Scientist: What is the target, and where does the binder sit?

Colleague: It is a MoaD/ThiS family protein from Ignisphaera aggregans. A nanobody is modelled against a helical stretch and the neighbouring strand and loops.

Scientist: Here is the target: MSSYRVSIIVKLTFLGHLKDIIGVKFLDIQISSKVKLGEFLRLALGMYPSLNRLLNNEGHITGEEVLVLINGIDINVFEDPYSELYIENSDEITFIPITHGGLTLLLG

And the starting nanobody, numbered sequentially rather than by an antibody scheme: EVQLVESGGGLVQAGGSLRLSCVASGITLSGDLLAWYRQPPGNERDWVATIDGDIIQYADSVKGRFTVSRDNAKNTLYLQMNSLEPEDTATYYCWDVDYNIWGQGTLVTVSS

Colleague: Every structure and binding outcome here is a computational estimate, and none has been measured.

Scientist: Substitutions are all in the nanobody, each made on the running best. What does Val97His do in CDR3?

Colleague: Val97 only grazes the target's Leu45, Gly46 and Asn57. The mutant scores below the start. The nanobody docks differently, with His97 against target Gly16, His17 and Pro97 and hydrogen-bonded to His17. The larger, polar ring may not fit the original site.

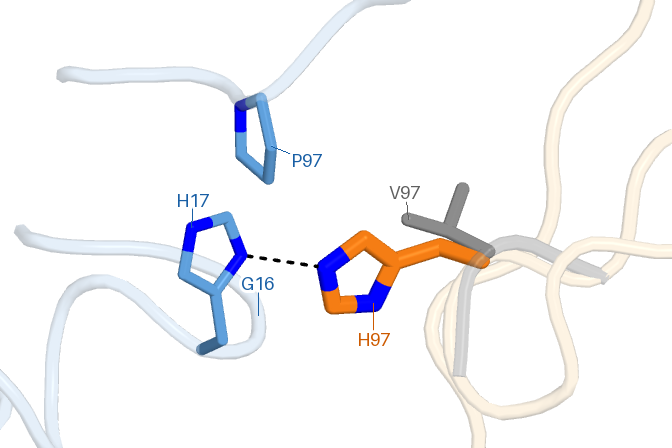
Val97His near target Gly16, His17 and Pro97, with the old binder overlaid on the new pose (old side chain gray, new orange, target blue). Throughout, dashed lines are the polar contacts of just the one model drawn; some don't hold up in repeat predictions, and the text doesn't count them.

Scientist: And Leu33Thr, in CDR1?

Colleague: Leu33 rests against the target's Arg42. This substitution is predicted to diminish binding sharply. No reliable pose emerges, so lost nonpolar contact is only a guess at the cause.

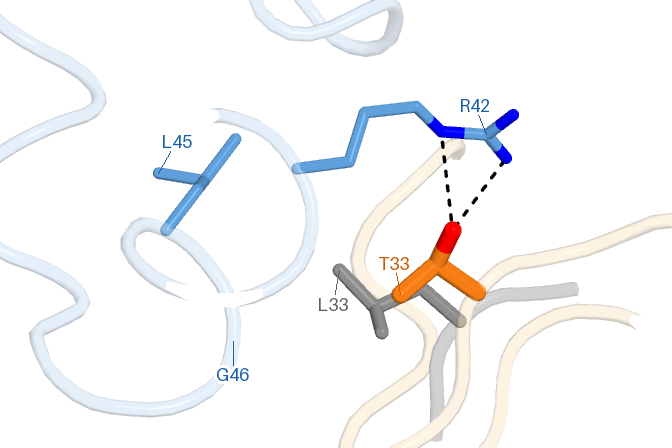
Leu33Thr with target Arg42, Leu45 and Gly46.

Scientist: What about Asp52Glu, in CDR2?

Colleague: Asp52 forms a salt bridge with target Arg42, close to the target's similarly charged Glu39. The calculation strongly disfavors the mutant and cannot place it with confidence. A longer acid might bring its charge nearer Glu39.

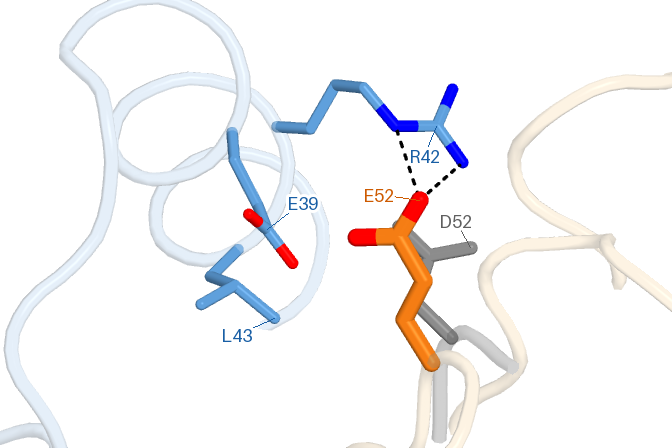
Asp52Glu with target Glu39, Arg42 and Leu43.

Scientist: How does Asp98Leu fare?

Colleague: Asp98, in CDR3, also pairs with target Arg42, and its backbone hydrogen-bonds to target Asn57. The modelled interaction gets much weaker. The pose is uncertain, but leucine cannot form that salt bridge, which probably matters.

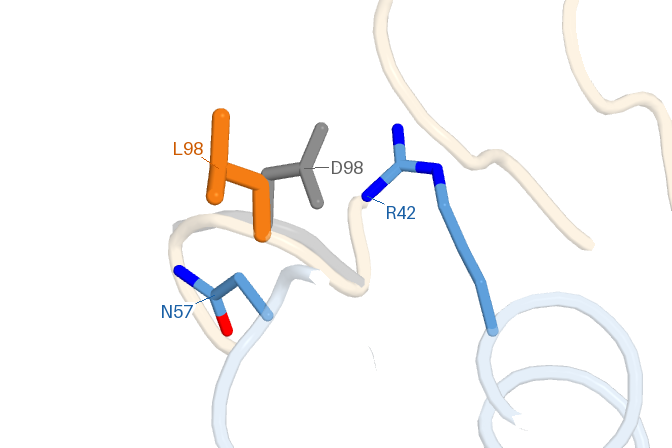
Asp98Leu overlaid on the earlier pose, with target Arg42 and Asn57.

Scientist: And Ile55Val?

Colleague: Ile55, in CDR2, lies against the target's Glu39 and Leu43. The mutant scores below the running best. Valine keeps only the Leu43 contact, suggesting it is too short to cover this patch.

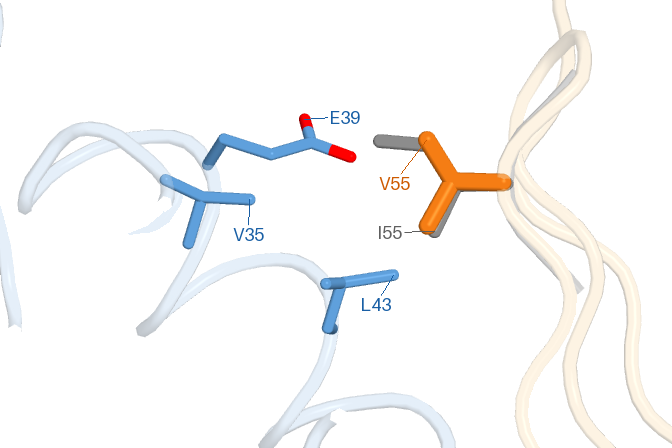
Ile55Val with target Val35, Glu39 and Leu43.

Scientist: What happens with Leu33Tyr/Asp52Thr/Asp98Phe?

Colleague: All three original residues contact target Arg42. The combination is heavily disfavored by the calculation, with no trustworthy pose. The acidic partners of Arg42 are gone, though no single substitution can be blamed.

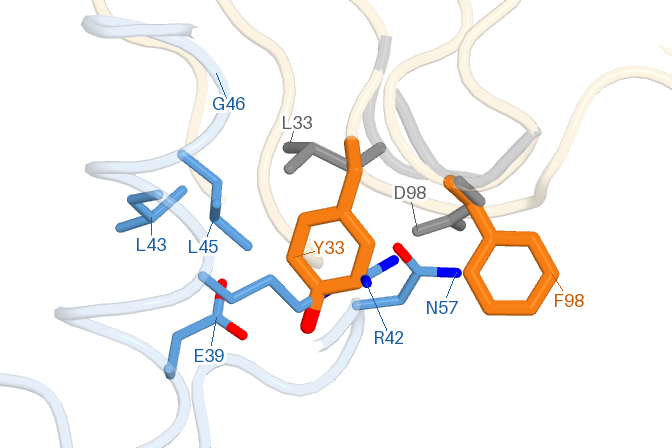
Leu33Tyr and Asp98Phe overlaid on the earlier pose, with target residues including Arg42 and Asn57.

Scientist: What about Leu33Ile?

Colleague: This reshapes the side chain lying on target Arg42. Predicted binding falls steeply, and the docking is unreliable. Isoleucine is just as nonpolar, so shape may matter in these surroundings.

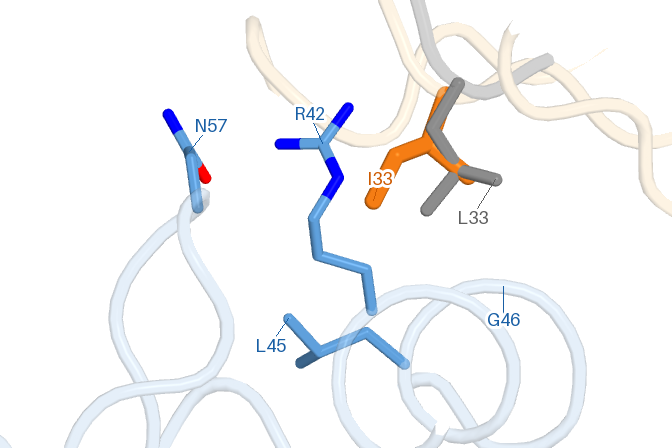
Leu33Ile with target Arg42, Leu45, Gly46 and Asn57.

Scientist: And Leu33Phe/Ile56Leu/Gln57Val?

Colleague: Leu33 meets target Arg42, and Ile56 brushes target Ser32. Gln57 lies against the target's Ile31 and Met47 and hydrogen-bonds to the backbone and side chain of Ser32. The mutant scores far below the running best, without a dependable pose. Valine cannot make those side-chain hydrogen bonds, but the three effects are inseparable.

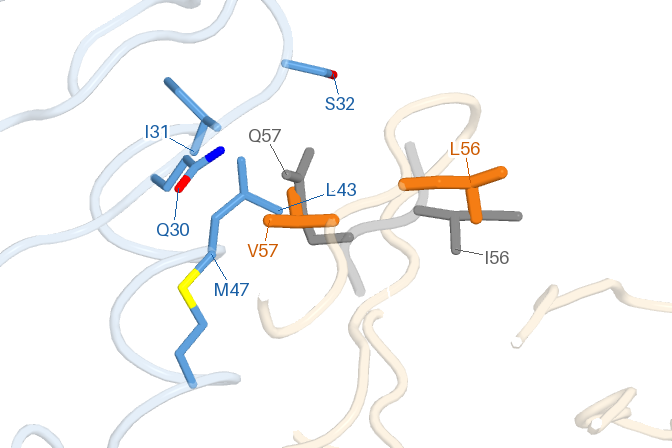
Gln57Val and Ile56Leu with target residues including Ile31, Ser32 and Met47.

Scientist: What does Gln57Glu do?

Colleague: It puts an acid in place of the amide that bonds to target Ser32. This is predicted to boost binding, and it becomes the running best. Glu57 retains the hydrogen bonds and nonpolar contacts and nestles closer to Ser32. A carboxylate may be a better acceptor there.

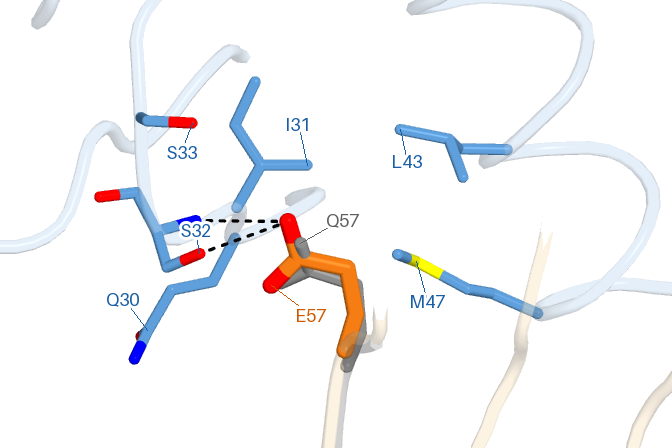
Gln57Glu with target residues including Ile31, Ser32 and Met47.

Scientist: How about Ile55Leu?

Colleague: Ile55 still touches target Glu39 and Leu43. The modelled interaction gets stronger, so Leu55 is carried forward with Glu57. Leucine also reaches target Val35, and the nanobody's Asp52 no longer sits close to Glu39. Fuller packing and less repulsion could both contribute.

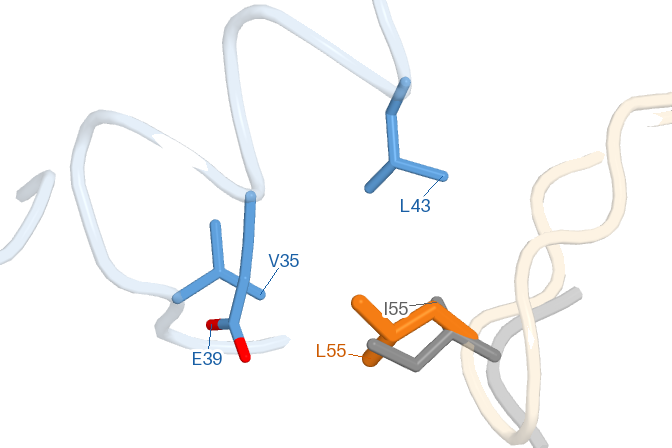
Ile55Leu with target Val35, Glu39 and Leu43.

Scientist: And Thr50Ile/Leu55Arg/Asp98Asn?

Colleague: Thr50 hydrogen-bonds to the backbone of target Gly46, Leu55 covers the Val35 patch, and Asp98 pairs with target Arg42. The calculation strongly disfavors this mutant and finds no convincing placement. It removes a hydroxyl, a nonpolar side chain and a negative charge at once, and any could matter.

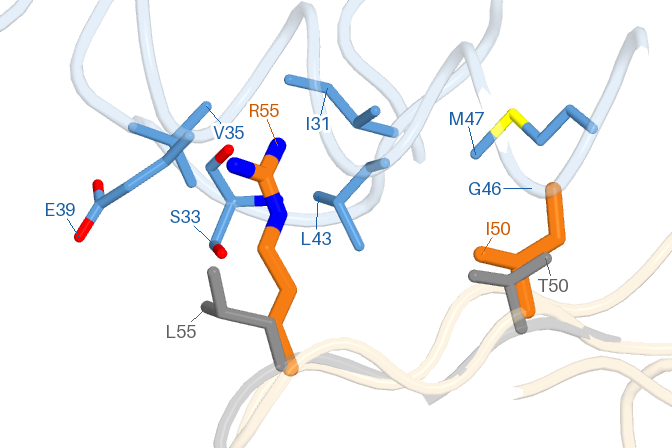
Leu55Arg and Thr50Ile overlaid on the earlier pose, with target residues including Val35, Glu39 and Gly46.

Scientist: What about Asp32Asn/Leu33Thr/Asp52Leu?

Colleague: Asp32 skims target Arg42, Leu33 leans on it, and Asp52 forms a salt bridge with it. The mutant scores above the running best and replaces it. Asn32 remains peripheral, Thr33 hydrogen-bonds to Arg42, and Leu52 lies across target Glu39, Arg42 and Leu43. The nanobody's Gly31 gains a backbone hydrogen bond to Arg42, while Thr50 meets target Leu43 and Val97 meets target Gly46.

Hydrogen bonds and packing seem to compensate for the lost salt bridge. Leu33Thr alone was disfavored in the starting design, so its effect evidently depends on context, and no one substitution gets the credit.

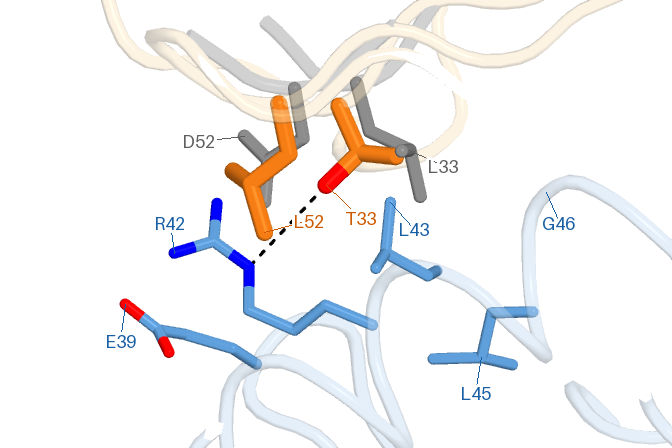
Asp52Leu and Leu33Thr with target residues including Glu39, Arg42 and Leu43.

Scientist: What does Ile56Thr do?

Colleague: Ile56 has only a glancing contact with target Ser32. Predicted binding is essentially unchanged, and Ile56 stays. Threonine is equally marginal, which probably explains the tolerance, although the nanobody's Thr50 loses its hydrogen bond to target Gly46.

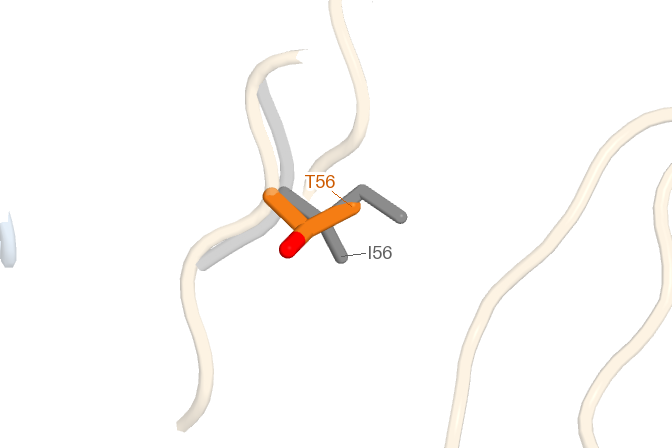
Ile56Thr, with no target residue close enough to be drawn.

Scientist: And Asp98Leu in this background?

Colleague: Asp98 pairs with target Arg42 and both touches and hydrogen-bonds to target Asn57. The modelled interaction gets weaker. Leu98 preserves the Asn57 contacts, but the salt bridge goes, as does Val97's contact with target Gly46. That points to the charge being useful.

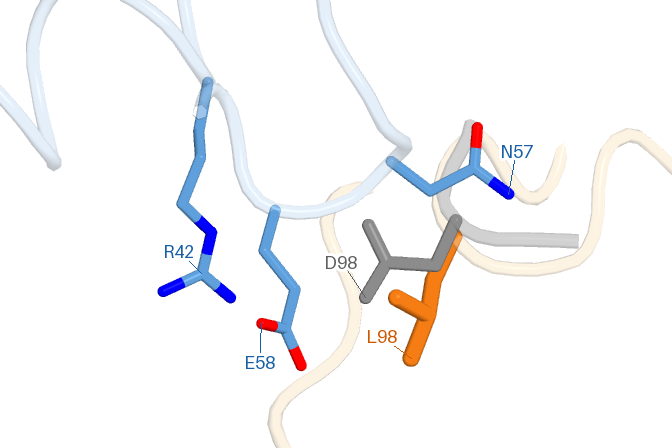
Asp98Leu with target Arg42, Asn57 and Glu58.

Scientist: How does Gly31Tyr fare?

Colleague: Gly31 bonds to target Arg42 through its backbone. The mutant scores about level with the running best, which keeps glycine. Tyr31 makes the same bond, and its ring apparently adds nothing.

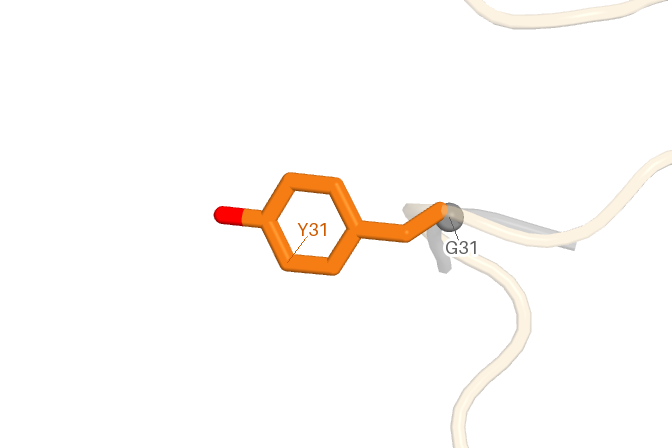
Gly31Tyr, with no target residue close enough to be drawn.

Scientist: What about Thr33Tyr?

Colleague: Thr33 hydrogen-bonds to target Arg42. Tyrosine is predicted to diminish binding greatly. It lies against target Arg42, Leu43 and Gly46 and bonds to the Leu43 backbone. However, the nanobody's Gly31 loses its bond to Arg42, and Thr50 trades its Leu43 contact and Gly46 hydrogen bond for simple contact with Gly46. The bulky ring probably displaces its neighbours.

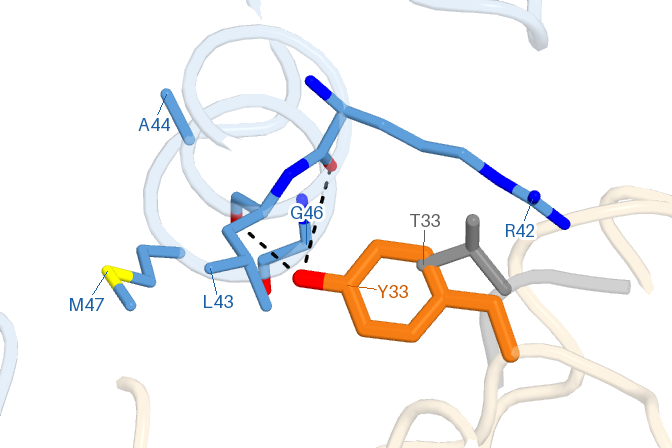
Thr33Tyr with target residues including Arg42, Leu43 and Gly46.

Scientist: And Leu55Lys?

Colleague: Leu55 covers target Val35, Glu39 and Leu43. The mutant is strongly disfavored by the calculation. Lys55 touches only Val35 and forms no salt bridge with Glu39, while the nanobody's Thr50, Glu57 and Val97 also lose packing. This patch seems to need nonpolar cover more than an opposite charge.

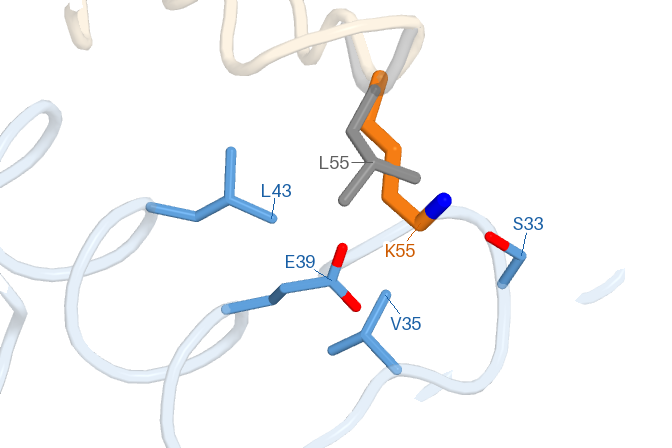
Leu55Lys with target Ser33, Val35, Glu39 and Leu43.

Scientist: Which design is best overall?

Colleague: Asp32Asn/Leu33Thr/Asp52Leu/Ile55Leu/Gln57Glu scores far above the start, with a confidently predicted interface. Its sequence is: EVQLVESGGGLVQAGGSLRLSCVASGITLSGNTLAWYRQPPGNERDWVATILGDLIEYADSVKGRFTVSRDNAKNTLYLQMNSLEPEDTATYYCWDVDYNIWGQGTLVTVSS

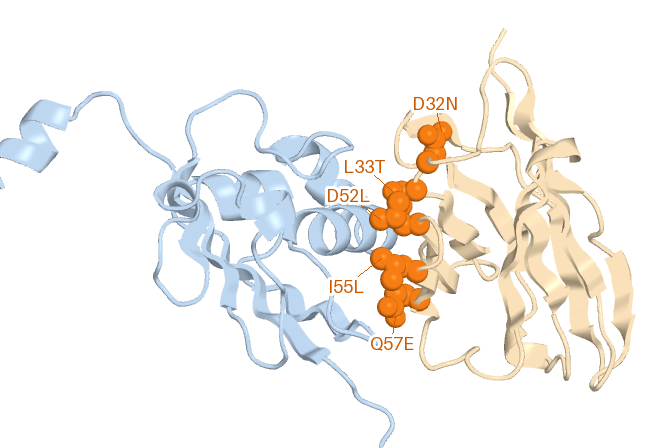
The final complex, with the target pale blue, the binder pale orange and side chains that differ from the start as orange spheres.

Scientist: So what does this target want from a binder?

Colleague: The predictions favor surrounding target Arg42 with an acid at nanobody position 98 and hydrogen bonds from Thr33 and the backbone at 31, with Thr33 favored only alongside Asn32 and Leu52. They favor leucines at 52 and 55 over the target's Val35, Glu39 and Leu43 patch, and glutamate at 57 facing target Ser32.

The nanobody's Tyr37, Trp47, Thr50, Trp95 and Val97 complete the modelled interface around target Gly46, Met47 and Pro49, though Tyr37 and the tryptophans were never varied. Positions 31 and 56 tolerate the changes tried. The calculation argues against an aromatic ring at 33, a longer acid at 52, a shorter or positively charged side chain at 55, histidine at 97, and losing the charge at 98.